User: The target is a transcriptional regulator protein, or possibly one domain of it, and the binder is a 72-residue helical minibinder.

Target sequence: MSDDVSKHPAQRIIRDKSFAKRMEVACENHPRAPSGHGRQKWVREQMAEVFHVKVSPEAVRKWFAGEARPRPKVMSQIARILEVDEAWLSLGIKPKSPPREQRKQNATAAGAVNLVAAMIQLSGGNIAFPEQDGPDLFAIVHGKQHNITVRIAEPQDKLTLSVPVNPNTLIAVLPTDRPTVYRFFRIPAETVERFGSNRGGYSELEIERRSNGVFVGEERLPEIHAFDNLEGSSNNSSAGYLHA

Starting binder: MSEDERAFLEMVLRQYLAFLEGMGEENGVDPRVVREYERELERLIEAGDLAAAVRVARQFLREVRRARAARQ

Backbone model:
């Protein structure tokens, strides 16, 4: 029995298994990354070649083992090398698009999540960013816990969103004709159940922008303005579009 | 604060500014009060005093909550 000196206390402290898994998945799906052996060396070589950054073999080993996370700048560089979204790599928000389109879409999606979080914080709510796959954001608003999924919509009149089958709190973010100004809509879970097309692990939901509101089927979505209430309001929402 | 963080906060505050009229209407805030907050919030954002802008935004939310409670 190899016994007394082969165990080191530091090897048992904390592991981020979800991050380690995402590193593995990103490498498995990368067109040029080795399958299996040599991944760690390849990542080190790409960091040096592309960004002229020296990373120790031990640092890379810890990332793949879940024993450490890269610093934010290094995380961004790794995401670029692996051709995945930084928010997905760092936070576990699952991509739905090809890797190149994913990078553009996921930068916008990460911005939408951050905007929702900031609006909640301005309203006095508490937020946390999840470390695992699933919701994009945790929030406590008026003593209620929300597991929030955020989906940003394109500016088209009709579009399809990929959403959770049974979301806790689902917020659609729609751009306006004013740069940096968005509208926010609650999509109730029963709306997803009634109108969603179930694809096994997610639903596809069609959203339609009309002159008098934003709709799923014939159901008007409640709009969120004061993020101290994430249920939204449907009574006056049509009068408020692009008001400013 | 970094330049990126400052730009993001300004974007958030401009988002909030765009919502003031809707929040006031939905909750029965006097439109004159809403316009006063809109002018002051915009002035502070344009002046780059984003800390004061955050305080004004939070003060407006208190007006919304007061008006909401009063109307039943």
């Amino acid at each position: 029995m190899s016994d007394d000196v082969s165990k080191h206390p530091a090897q048992r402290i904390i592991r981020d298994k979800s991050f380690a898994k995402r590193m593995e998945v990103a490498c498995e799906n990368h067109p040029r990354a080795p399958s299996g052996h040599g991944r760690q060396k390849w990542v080190r070589e790409q960091m040096a070649e592309v960004f002229h950054v020296k990373v120790s073999p031990e640092a890379v080993r810890k990332w793949f083992a879940g024993e450490a996370r890269p610093r934010p700048k290094v995380m961004s560089q790794i995401a670029r090398i692996l051709e995945v979204d930084e928010a997905w790599l760092s936070l576990g928000i699952k991509p739905k698009s090809p890797p190149r389109e994913q990078r553009k879409q996921n930068a916008t999606a990460a911005g939408a999540v951050n905007l929702v979080a900031a609006m909640i914080q301005l309203s006095g709510g508490n937020i946390a960013f999840p470390e695992q796959d699933g919701p994009d954001l945790f929030a406590i608003v008026h003593g209620k816990q929300h597991n929030i999924t955020v989906r940003i919509a394109e500016p088209q009149d009709k579009l399809t969103l990929s959403v959770p089958v049974n979301p806790n709190t689902l917020i659609a973010v729609l751009p306006t004709d004013r740069p940096t100004v968005y509208r926010f809509f609650r999509i109730p879970a029963e709306t997803v159940e009634r109108f969603g097309s179930n694809r096994g692990g997610y639903s596809e939901l069609e959203i339609e922008r009309r002159s008098n509101g934003v709709f799923v089927g014939e159901e008007r979505l409640p709009e969120i303005h004061a993020f101290d209430n994430l249920e939204g309001s449907s009574n006056n929402s049509s009068a408020g579009y692009l008001h400013a | 604060m970094s330049e990126d963080e400052r730009a993001f906060l300004e974007m958030v505050l401009r988002q909030y500014l765009a919502f003031l009229e809707g929040m006031g209407e939905e909750n029965g805030v006097d439109p004159r009060v809403v316009r006063e907050y809109e002018r002051e919030l915009e002035r502070l954002i344009e002046a780059g005093d984003l800390a004061a802008a955050v305080r004004v935004a939070r003060q407006f939310l208190r007006e919304v909550r007061r008006a909401r409670a009063a109307r039943q």

Where is the site?

Advisor: It spans the target's helical stretch from N114 to S123, strand residues Y182 and F184, and loops around V181 and H225. The binder meets it with helices 1 and 3. Every structure and binding effect here is computed, not measured.

User: Could Q15N in the binder weaken the interaction?

Advisor: Unlikely; predicted binding stays similar, so the baseline, the best design so far, stands. In helix 1, Q15 packs against target L115, M119, Y182 and F184 and hydrogen-bonds to the Y182 backbone. The shorter asparagine trades that packing for V181 but keeps the bond, which may be what matters.

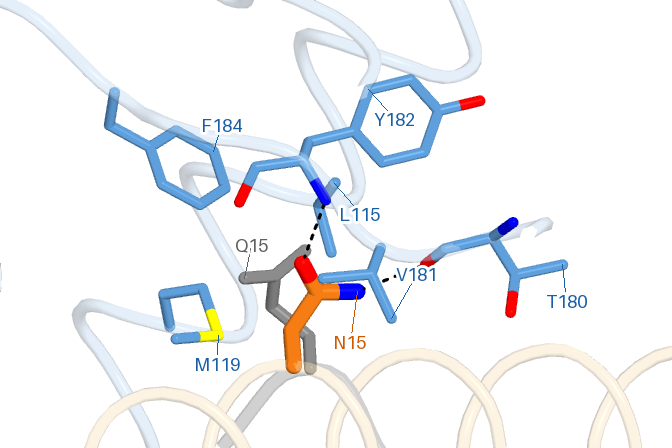
Q15N near target M119, V181 and Y182, with the old side chain gray, the new one orange and target residues blue. Each close-up shows one of several predicted models, with close polar atoms joined by dashes; the discussion ignores those that don't recur across predictions.

User: Would V12P be considered an affinity-maturing change?

Advisor: No, it erodes predicted affinity. V12 rests on target A118, whereas the variant has no reliable placement. Proline lacks a backbone NH and probably distorts helix 1.

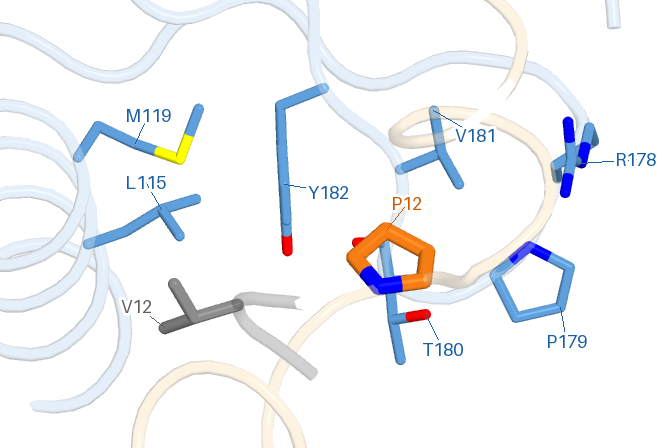
V12P laid onto the baseline pose, near target L115 and M119.

User: Is this binder improved by F8Y?

Advisor: It appears not; modelled binding worsens. F8 lies against target N114 and A118. The tyrosine's position is uncertain, but its hydroxyl may be hard to accommodate there.

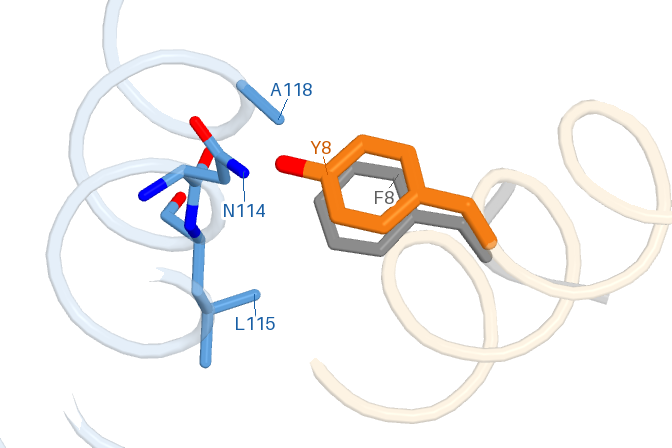
F8Y beside target N114, L115 and A118.

User: Would you keep the R68Y variant or drop it?

Advisor: Drop it; binding is expected to suffer. R68 in helix 3 forms a salt bridge with target D228. No clear pose emerges for the variant, and a neutral tyrosine cannot replace that charge pairing.

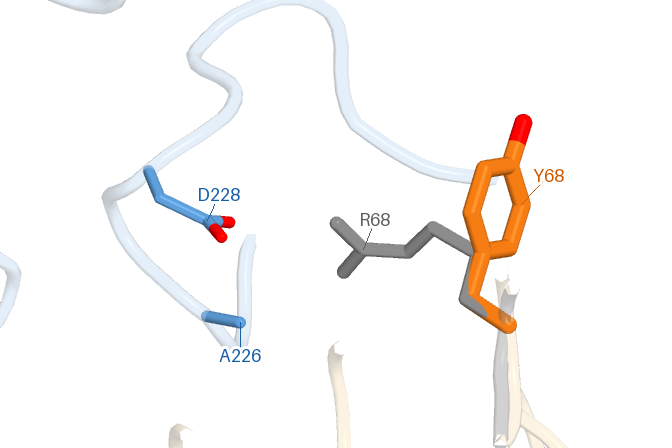
R68Y overlaid on the baseline pose, near target A226 and D228.

User: Would you expect E21L to destabilise the complex?

Advisor: Yes, it is predicted to. E21 in helix 1 has no steady target contact, yet the variant fails to dock convincingly. The contacts don't explain this.

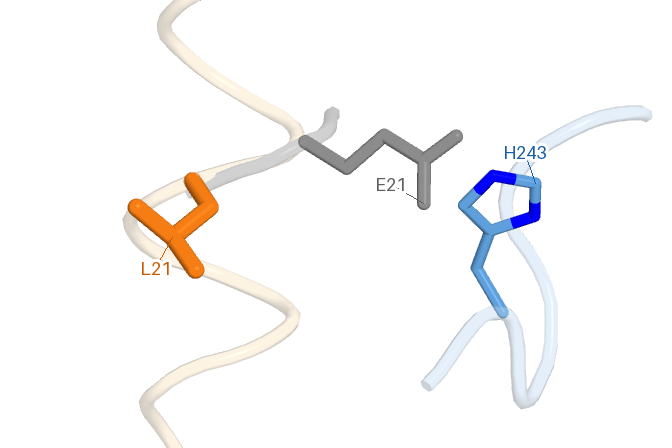
E21L superimposed on the baseline pose, with target H243.

User: Rate E36A as positive, negative or null for affinity.

Advisor: Null, by prediction, so the baseline stays. Neither glutamate nor alanine at this helix 2 position touches the target consistently.

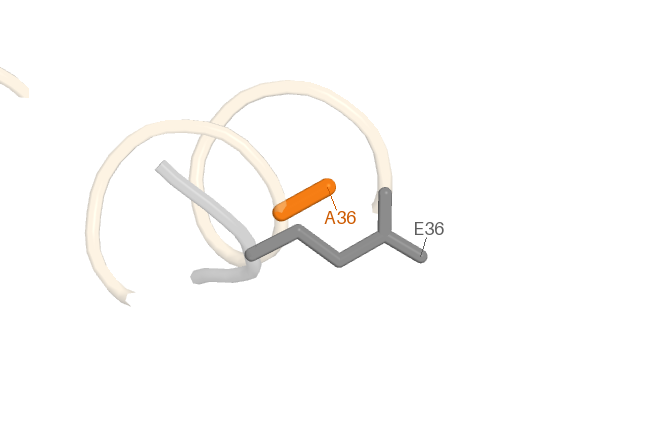
E36A, with no target residue close enough to draw.

User: Could Q15M weaken the interaction?

Advisor: Yes, it likely weakens it, and the modelled pose becomes unreliable. Methionine is about glutamine's size but lacks the amide that bonds to the target's Y182 backbone. Since asparagine is tolerated, that polar group seems more important than length.

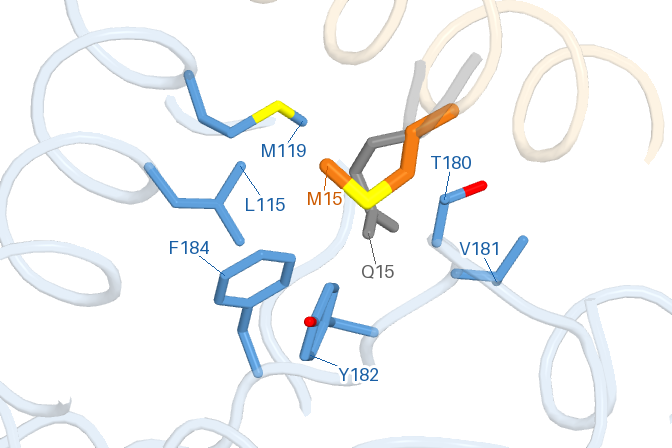
Q15M among target L115, M119, Y182 and F184.

User: Would M23Y count as affinity maturation?

Advisor: No, computed affinity falls. M23 in helix 1 packs against target H225 and A226. The variant's placement is doubtful; a rigid ring may fit this loop less well than a flexible chain.

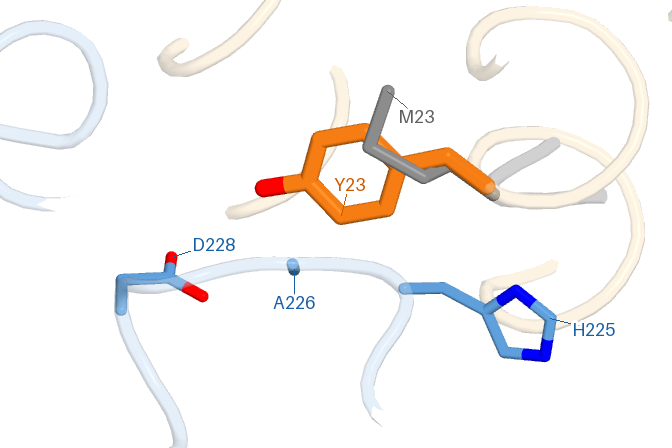
M23Y near target H225, A226 and D228.

User: Is the binder improved by E26L/R65S?

Advisor: It appears not; predicted binding worsens, with no settled pose. E26 in helix 1 hydrogen-bonds to target H225, while R65 in helix 3 bonds to the S123 backbone and pairs with D228. Leucine cannot make such bonds, and serine is short and uncharged, so either substitution could be responsible.

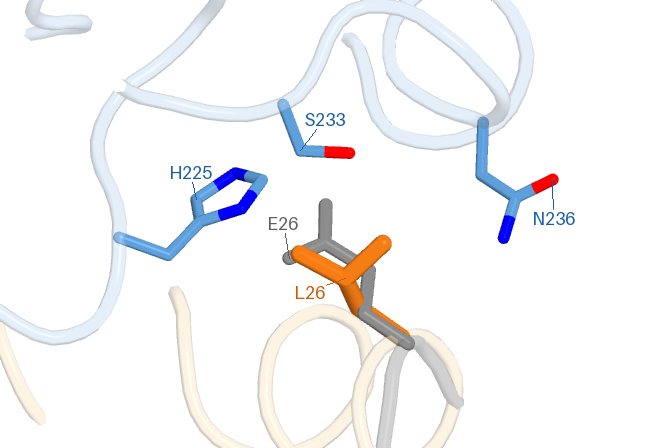
E26L laid onto the baseline pose, near target H225 and S233.

User: Would you keep F8T or drop it?

Advisor: Drop it; modelled binding suffers and the docking is uncertain. Threonine offers much less surface to target N114 and A118. Given the tyrosine result, this spot seems to prefer a large, wholly nonpolar side chain.

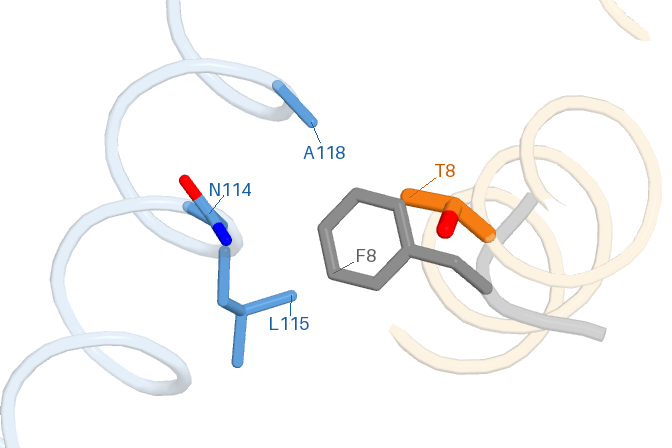
F8T beside target N114, L115 and A118.

User: Would you expect L61M to destabilise the complex?

Advisor: No, the complex is predicted to be greatly stabilised, and this becomes the baseline. In helix 3, L61 touches target S123; methionine keeps that contact and also reaches D228. Its longer, unbranched chain plausibly fills the space between them better. Elsewhere, binder E26 gains packing on target H225, while binder R58 loses its hydrogen bond to the L122 backbone.

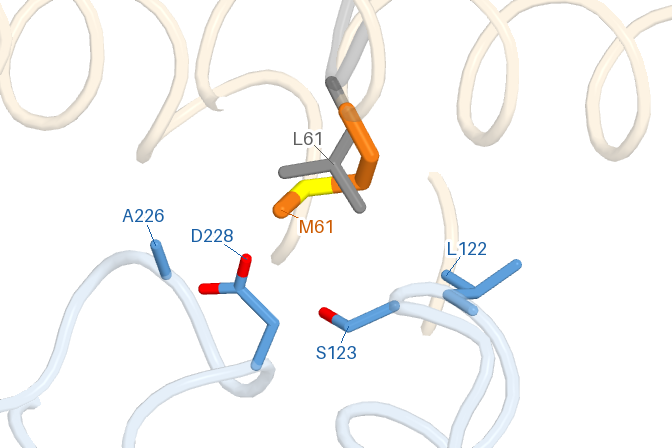
L61M near target S123 and D228.

User: Rate Q15R/F19Y for affinity.

Advisor: Strongly negative in the prediction, with no trustworthy pose. In this baseline, Q15 still bonds to the target's Y182 backbone, and F19 in helix 1 sits against target M119, F184, H225, F227 and Y241. Arginine may crowd the first site, or a hydroxyl may disturb the largely nonpolar second; the effects can't be separated.

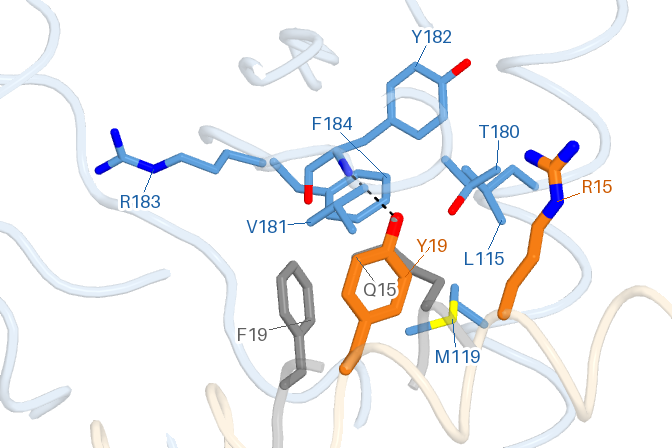
Q15R/F19Y near target M119, Y182 and F184.

User: Could Q15N/Y16F weaken the interaction?

Advisor: Unlikely; it is predicted to strengthen it, and both substitutions join L61M in the baseline. N15 keeps the target's V181 contact and Y182 backbone bond, giving up packing on M119, Y182 and F184. Next along helix 1, Y16 touches target M119 and L122, while F16 touches only L122. Shedding a hydroxyl may suit that nonpolar surface. Q15N alone was neutral on the earlier baseline, but Y16F isn't tested alone, so the credit belongs to the pair.

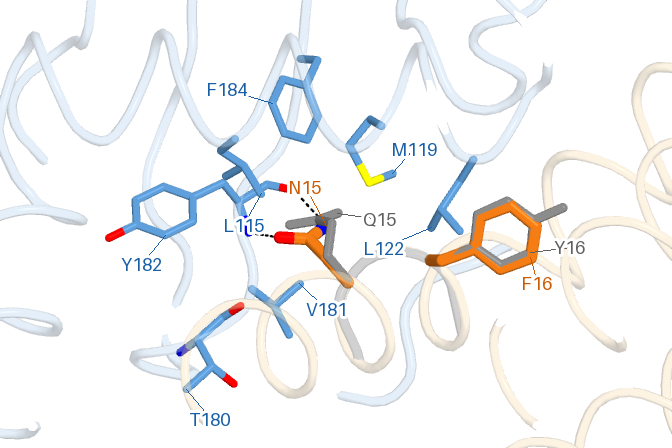
Q15N/Y16F near target L122, V181 and Y182, with the old binder laid onto the new pose.

User: Would F19L be considered affinity-maturing?

Advisor: Yes, predicted affinity rises, and it enters the baseline. Leucine keeps target F184, H225 and F227 but lets go of M119 and Y241, and the pose shifts. Binder N15 gains packing on target L115 and M119 and a hydrogen bond to the T180 backbone. Binder N15 and A18 leave target V181, and binder L13 leaves L122. The smaller side chain may let helix 1 settle more favorably.

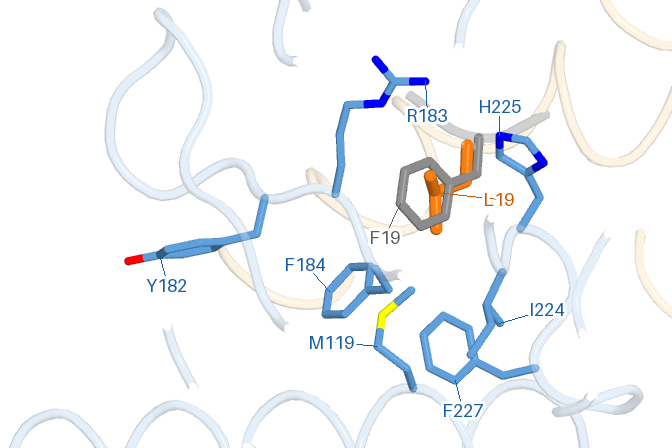
F19L beside target F184, H225 and F227.

User: Is the binder improved by N15Y/E26W?

Advisor: It appears not; computed binding is far worse, and the binder has no dependable placement. N15 bonds to the target's T180 and Y182 backbones, while E26 bonds to H225 and packs against it and S233. Bulky rings probably disrupt these polar contacts, though neither substitution can be singled out.

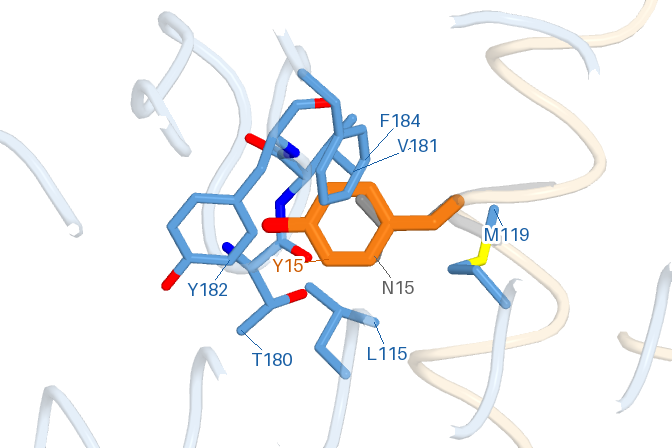
N15Y overlaid on the baseline pose, near target T180 and Y182.

User: Would you keep R58E or drop it?

Advisor: Drop it; predicted binding suffers badly. R58 in helix 3 hydrogen-bonds to the target's Q121 backbone. The variant's pose is unresolved, but glutamate cannot donate that bond, and its negative charge may be unwelcome near backbone carbonyls.

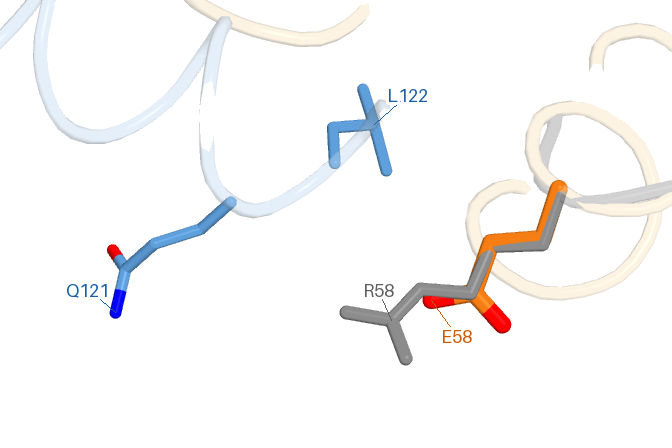
R58E superimposed on the baseline pose, beside target Q121 and L122.

User: Which design is best overall?

Advisor: The one carrying Q15N/Y16F/F19L/L61M. It is predicted to bind far better than the start, with a confidently modelled interface.

Final binder: MSEDERAFLEMVLRNFLALLEGMGEENGVDPRVVREYERELERLIEAGDLAAAVRVARQFMREVRRARAARQ

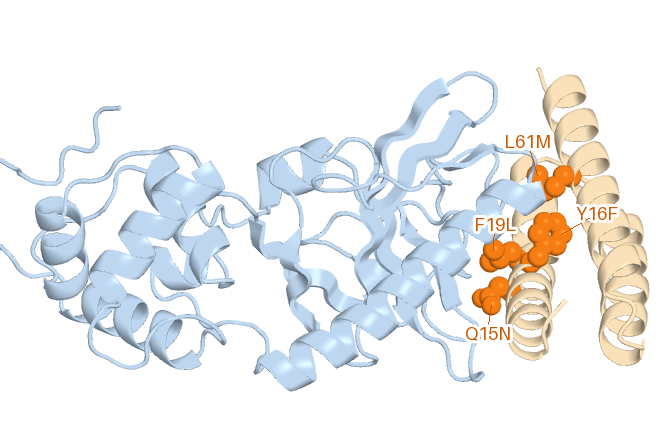
The final complex, with the target pale blue, the binder pale orange and side chains that differ from the start as orange spheres.

User: What does this target want from a binder?

Advisor: The predictions favor a mostly nonpolar helix 1 face: F8 and V12 against target A118, F16 against M119 and L122, leucine at 19 against F184, H225 and F227, and flexible M23 against H225 and A226. Within that face, position 15 suits an amide that bonds to the target's Y182 backbone, and E26 supplies a bond to H225.

On helix 3, they favor methionine at 61, reaching target S123 and D228, with arginines around it: R58 for the Q121 backbone, and R65 and R68 for D228. The support for E26 and R65 comes only from paired substitutions.

They disfavor proline at 12, tyrosine or threonine at 8, tyrosine at 23 or 68, losing the amide at 15, and reversing the charge at 58. Even positions without steady contacts need care, since E36A appears harmless but E21L does not.